A nanobody and its site on a Photorhabdus luminescens protein

The starting design is a 114-residue nanobody that sits across a helix and neighboring loops of its target, a protein (possibly a single domain) from Photorhabdus luminescens subsp. laumondii TTO1. All structures and outcomes here are computed predictions, and none comes from an experiment.

Target sequence: MPSIQSRIAHWGDLVADLQAKYLQFQNTADAEQILSQISYHHFKIYLHLFLDPASPGGKHYRPTAFFEHGVQIYRFDEELRAYLFKVIVGLEVKLRSRLDHTLAAHSNL

Starting nanobody: QVQLQESGGGLVQAGGSLRLSCAASGSIGSIIVAGWYRQAPGKQREFVAISDDEDAMYAGSVKGRFTISRDNAKNTVYLQMNSLEPEDTAVYYCNVNTRRGSYWGQGTQVTVSA

A model of the two together, with the target as the first chain:
């Protein structure tokens, strides 16, 4: 397998592959840096939203779609999941506390 | 510095034809993908055409009337526009994508009179 340094040094190859599928970039150097900081495998799933089913073979992105928009969706989804997790944990704590209080019953203490 | 120079715009009557050219100056590297976009006054920039070496894709409003092509030896991208309509009036922008980056032209005005 190629070394980790060899794969990291080729972030430009990932950008070029996305360019070949019609994805737009505001700044390719910034995109390379972002790709080095995230899991590309997970991020690529969010780019699926931009696939144009009318494109040749259904394998090209809509040419109005930008890489940076995909990053915004990816980060928003991560933030939303983190927020929902905090809410769920808070609800669990409150429900457990109320259940414990109810089960303690008025006469037994 | 890399610059893209569009040319071939102008005033044409409805039903007419124009050929836009986009030539790169400086070293941009090998073209991966090239495209054309347009922006009418008061509207957002919209997609017109894009191609790689194998395939091309067009906006529905121009399909069958416009043809994108390129000459890799000259680093030049073309847009042949036939059967022009007043709705095609806009500033047309060239976009070229290489490993070195994404490059945009300054735009060329196309005006189609009724």

Numbering runs sequentially along each chain and follows no antibody scheme. In the binder's CDR1 loop, I32 rests on target A16, Q19 and A20, and V33 on target A20 and Y22. In CDR2, I50, D52 and M57 gather around target Y22, to which the backbone of binder D55 hydrogen-bonds. Framework Y37 bonds to target Q24 and the backbone of P63, and framework F47 leans on that proline. In CDR3, the T98 backbone bonds to target Q19, and R99 forms a salt bridge with target D13. Each mutant is compared with its parent, the best design so far.

What happens with I50T in CDR2 and G101Q in CDR3? The mutant ranks far worse and has no reliable pose. In the parent, I50 lies against target Y22 and P63, while G101 only grazes target Q19 and T28. A smaller, more polar threonine may suit those rings poorly, but the glutamine could also be responsible.

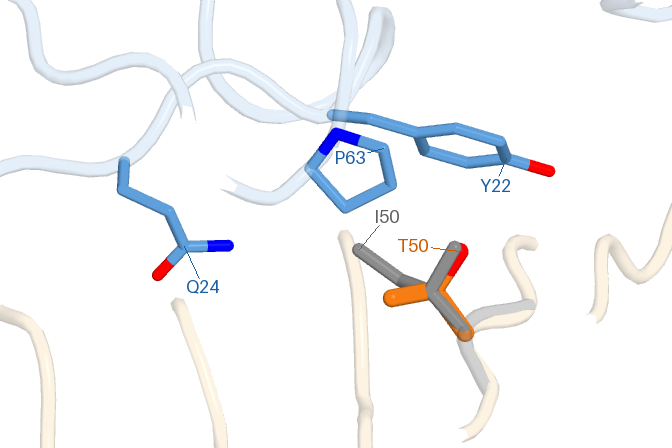
I50T overlaid on the parent's pose near target Y22, Q24 and P63, with the old side chain gray, the new one orange and target residues blue. In every panel, a dashed line is a polar contact in that particular model; the text goes by what most predictions agree on, which may be fewer bonds.

How do D52Q in CDR2 and S102T in CDR3 fare? The pair is computed to be strongly unfavorable. Binder D52 originally touches target Y22, and S102 lies at the fringe, by target Q24, F25 and T28. Glutamine may be too long for the space beside the tyrosine, though the mutant's placement is too uncertain to show this or to clear S102T.

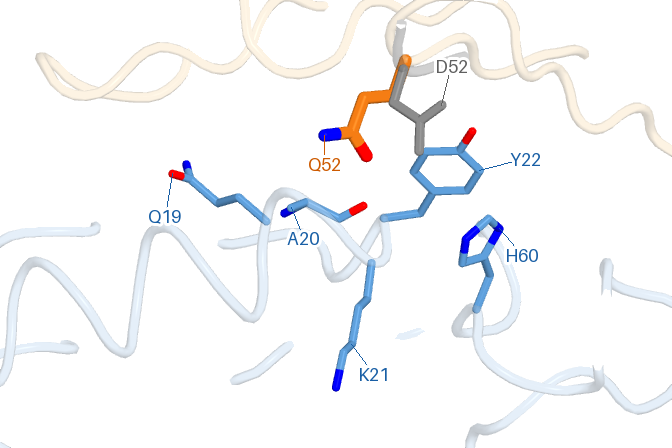
D52Q with target Q19, A20, K21, Y22 and H60.

What comes of V33T in CDR1 with G101D in CDR3? The ranking is essentially unchanged, and the parent stays. Threonine, shaped much like valine, keeps the contact with target Y22 but loses A20, while D101 just brushes target T28. Elsewhere, binder R99 adds packing against target D13, and binder D55 leaves target P56. These small shifts may offset one another.

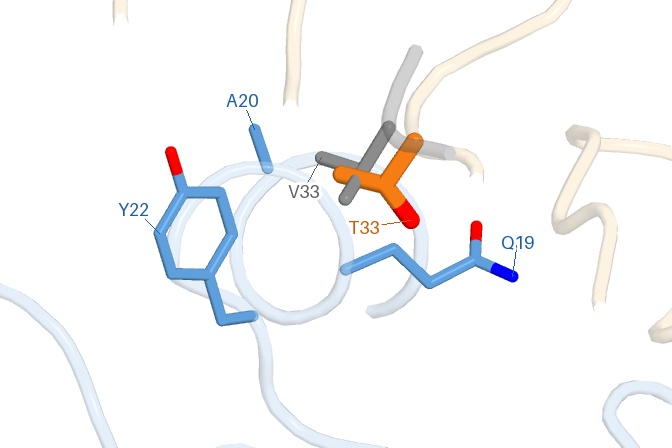
V33T beside target Q19, A20 and Y22.

Where does a mutant with I32R in CDR1 and I50L in CDR2 rank? It ranks far worse, with no trustworthy pose. Arginine brings length and charge to a position that lay on target A16, Q19 and A20, a largely nonpolar patch. Leucine stays hydrophobic but changes the branching offered to target Y22 and P63. Either could spoil the fit.

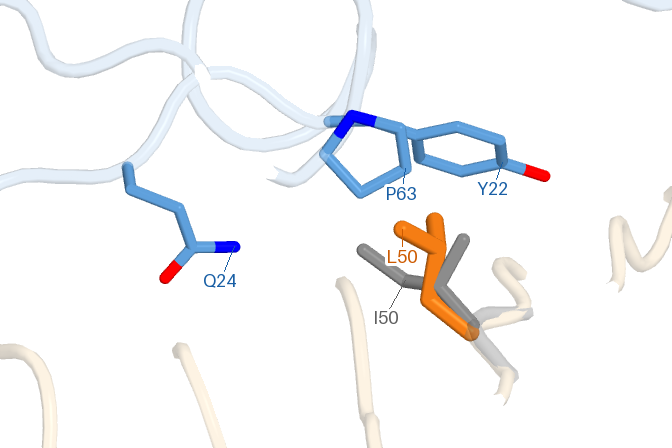
I50L superimposed on the parent's pose, with target Y22, Q24 and P63.

What is the effect of V33A in CDR1 plus N97R in CDR3? Together they are computed to be highly unfavorable, and the binder cannot be placed with confidence. Alanine trims a side chain that met target A20 and Y22, and arginine greatly enlarges one that skimmed target Q19 and Q24. Lost packing and new crowding are both plausible causes.

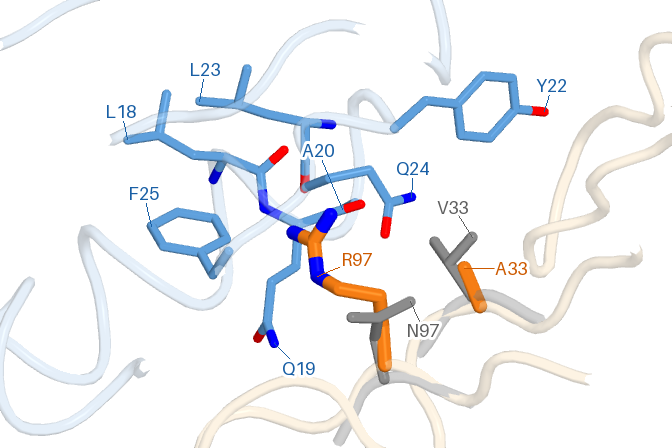
N97R and V33A laid onto the parent's pose, near target Q19, A20, Y22 and Q24.

How does the design respond to R100S in CDR3? It ranks about the same, and the edit is not kept. Arginine and serine alike make only glancing contact with target T28, so the long side chain and its charge appear dispensable here.

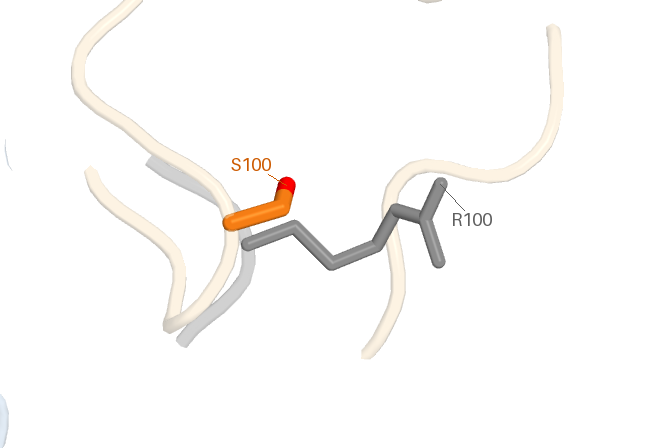
R100S, with no target residue near enough to be drawn.

What does V33S in CDR1 do? This mutant ranks far better and becomes the parent. Valine's packing against target A20 and Y22 gives way to a hydrogen bond from serine to the backbone of target Q19. Binder N95 also gains a hydrogen bond to target Q24.

A small hydroxyl-bearing side chain seems well suited to reaching the backbone near the end of this helix. Threonine, tried alongside G101D, has a hydroxyl too but makes no such bond, perhaps because its extra methyl group restricts the approach.

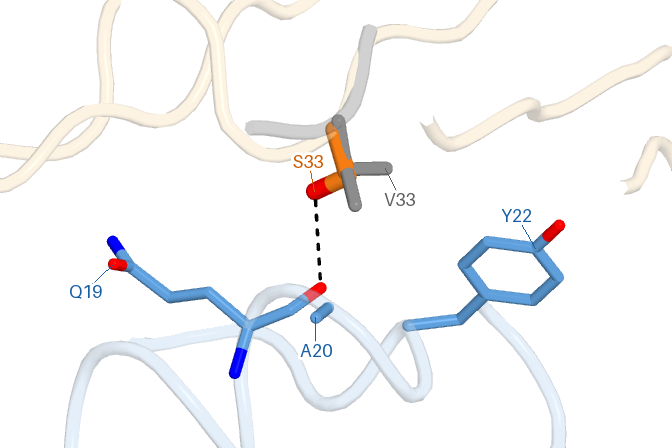
V33S with target Q19, A20 and Y22.

With S33 in place, what follows from I32L in CDR1 and G101V in CDR3? The combination is computed to be very unfavorable and yields no dependable pose. Leucine reshapes the contact with target A16, Q19 and A20, while valine replaces a flexible glycine near target Q19 and T28. Poorer fit on the helix or a stiffer loop could explain the loss.

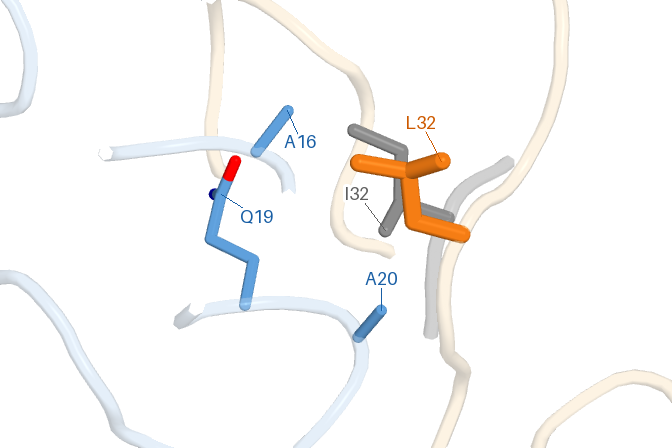
I32L beside target A16, Q19 and A20.

How do the CDR3 edits T98Q and G101S compare with the parent? They rank far worse. Q98 preserves the backbone bond to target Q19, and position 101 goes from a faint touch to its own backbone bond with that residue. Binder R100 gains a backbone bond to target T28 and a salt bridge with target E32.

However, the parent's hydrogen bond from binder D52 to target H60 disappears, as does the packing of binder N97 on target Q19. The loop may be gaining contacts at the rim at the expense of the central fit.

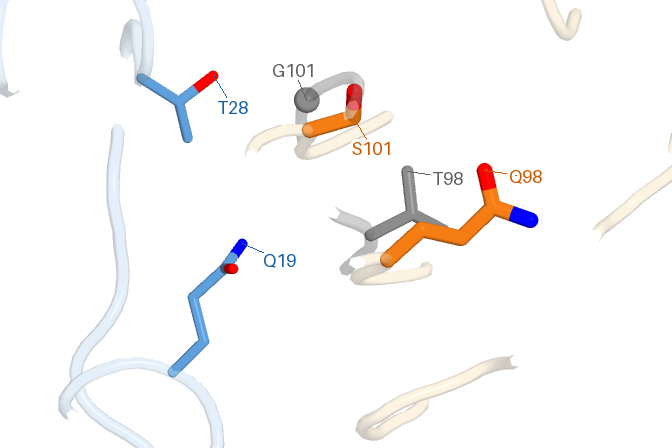
G101S and T98Q with target Q19 and T28.

What happens when CDR2 takes both D52N and D55Y? The mutant ranks better, and both edits join S33 in the new parent. Binder N52 gives up aspartate's bond to target H60 but stays against Y22, gaining a hydrogen bond to the backbone of target A20 and one from its own backbone to Y22. Binder Y55 retains the backbone bond to target Y22 and extends its packing from P56 to target Y22, S55 and H60.

Nearby, binder S33 now touches target Y22, and binder M57 trades target S55 for target D52. Asparagine can donate a hydrogen bond to a backbone carbonyl, which a carboxylate cannot, and tyrosine offers a broad surface to the loop. Both plausibly help, but their shares cannot be separated.

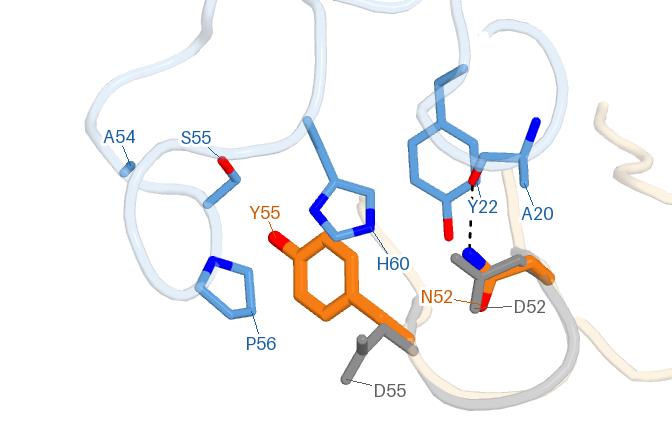
D55Y and D52N among target A20, Y22, S55, P56 and H60.

What does N97R in CDR3 do on its own? It is computed to be strongly unfavorable. Asparagine rests on target Q19, whereas arginine bonds to the backbone of target Y22 and L23 and presses against Q24. Binder Y37 and N95 both lose their hydrogen bonds to target Q24, suggesting that the long side chain disrupts a network worth more than its new bonds.

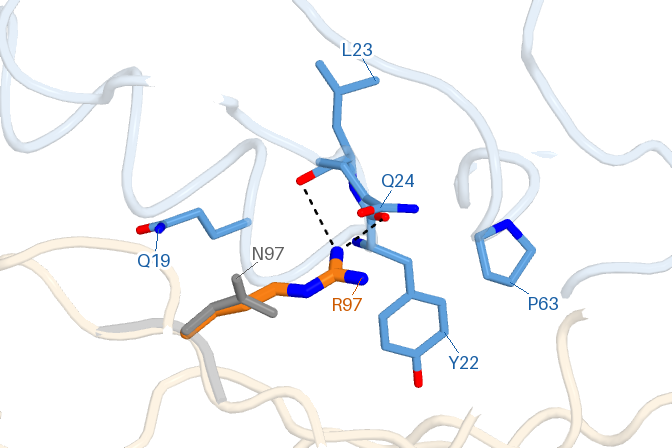
N97R with target Q19, Y22, L23, Q24 and P63.

How does I32Y in CDR1 fare alongside I50S in CDR2? The mutant ranks far worse, and its pose is unresolved. Tyrosine may be too bulky for the spot on target A16, Q19 and A20, and serine too small and polar to cover target Y22 and P63. Neither edit can be singled out.

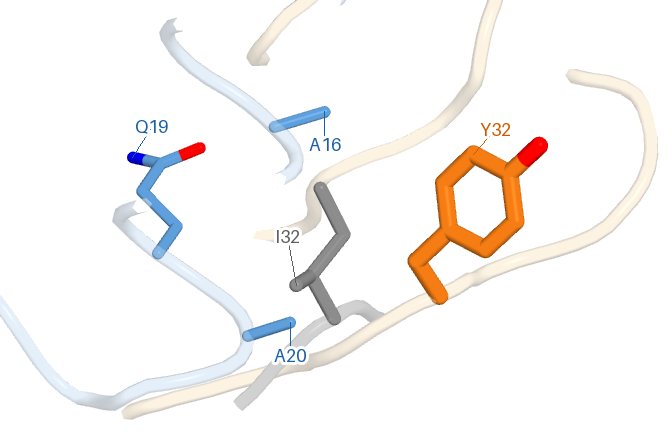
I32Y beside target A16, Q19 and A20.

What results from Y55E in CDR2 with S102Q in CDR3? This pair ranks worse. Glutamate keeps the backbone bond to target Y22 and the contact with P56, but lacks the ring's packing on target Y22, S55 and H60. Position 102, previously marginal, now bonds to target Q24, while binder Y37 and N95 lose their bonds to it and binder N97 leaves target Q19. Reduced loop coverage and competition for Q24 may both contribute.

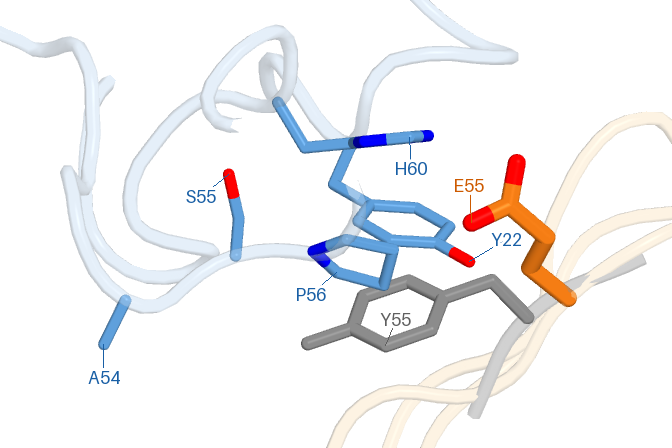
Y55E with target Y22, A54, S55, P56 and H60.

Where does N52E in CDR2 leave the design? It ranks far worse, with no credible placement on the target. The parent's asparagine bonds to the backbone of target A20 and nestles against Y22. Glutamate is longer, and its charged side chain cannot donate that bond. Since aspartate is accommodated here and the glutamine-containing mutant also ranks far worse, length may matter more than charge alone.

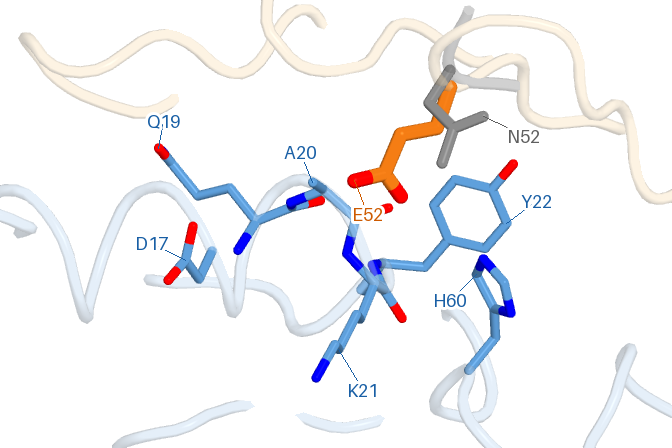
N52E overlaid on the parent's pose, near target A20, K21, Y22 and H60.

What about I50T in CDR2 as a single edit? It is computed to be highly unfavorable. Threonine still touches target Y22 and P63, and the only contact lost is between binder M57 and target D52, so the contacts do little to explain so large a drop. One possibility is the cost of burying a hydroxyl where a larger hydrocarbon side chain sat.

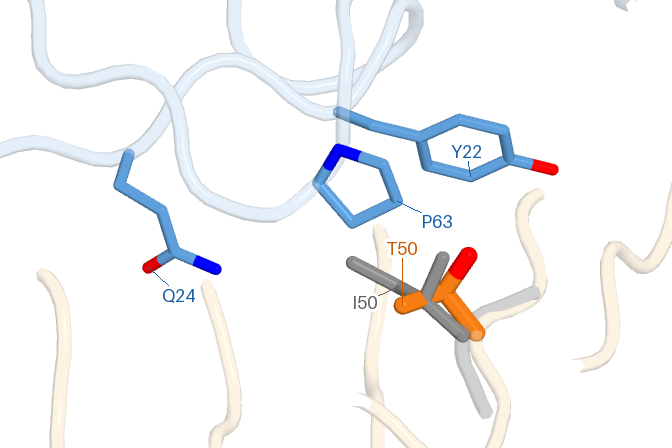
I50T with target Y22, Q24 and P63.

How does M57W in CDR2 compare? The mutant ranks far worse than the parent. Tryptophan keeps methionine's contacts with target Y22, D52 and P63 and adds target S55, P56 and R62. Meanwhile, binder Y55 loses its packing on target Y22 and S55. The rigid indole probably crowds its neighbor where flexible methionine shares the space.

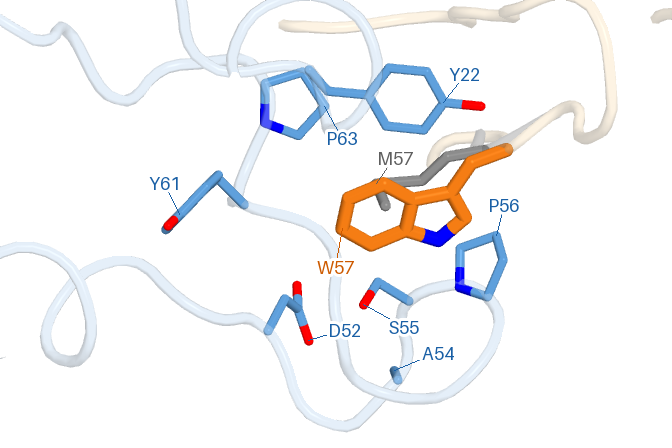
M57W among target Y22, D52, S55, P56 and P63.

What is the effect of R99P in CDR3? It is computed to be unfavorable. Arginine lies along target D13 and A16 and forms a salt bridge with D13, whereas proline scarcely reaches target Q19 and T28. Losing the charge pair is a likely cause, although proline may also bend the loop.

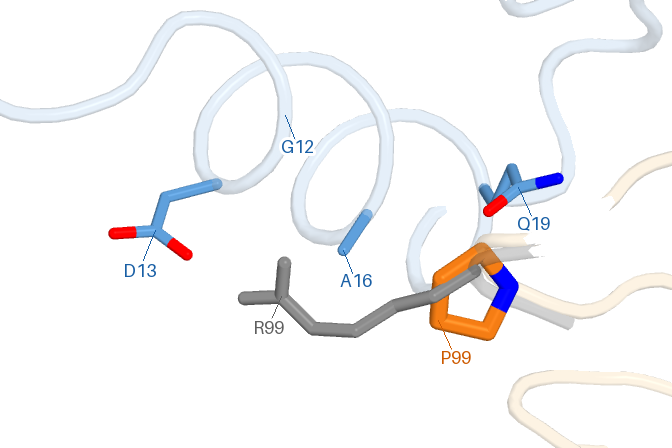
R99P with target G12, D13, A16 and Q19.

The best design overall carries V33S, D52N and D55Y. It ranks far better than the start, and its interface is predicted with confidence.

Final nanobody: QVQLQESGGGLVQAGGSLRLSCAASGSIGSIISAGWYRQAPGKQREFVAISNDEYAMYAGSVKGRFTISRDNAKNTVYLQMNSLEPEDTAVYYCNVNTRRGSYWGQGTQVTVSA

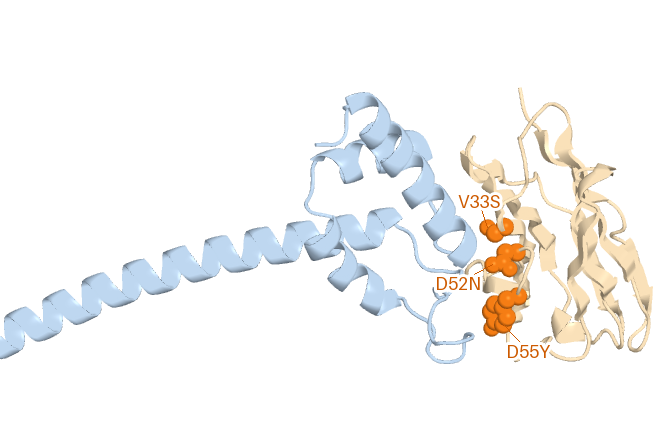
The whole final complex, with the target pale blue, the binder pale orange and the side chains that differ from the start as orange spheres.

Against this target, the predictions favor a binder that surrounds target Y22 and bonds to the backbone just before it. That calls for compact hydrogen-bond donors: serine at binder position 33 for target Q19, the clearest single gain, and asparagine at 52 for target A20. On the target's loops, they favor hydrophobic I50 and flexible M57 against target Y22 and P63, with an aromatic ring at binder 55 covering target S55, P56 and H60. At the helix, they favor positively charged binder R99 opposite target D13.

The favored design also keeps binder I32 on the helix, F47 on target P63, Y37 and N95 bonded to target Q24, and N97 and T98 beside target Q19. Of these, only N97 is edited in isolation, so the needs of the others are less certain.

The predictions argue against long side chains at binder 52 and 97, polar ones at 50, tryptophan at 57 and proline at 99. Added contacts alone are a poor guide: mutants that gain them while disturbing the bonds to target Q24 or the packing of binder Y55 rank worse.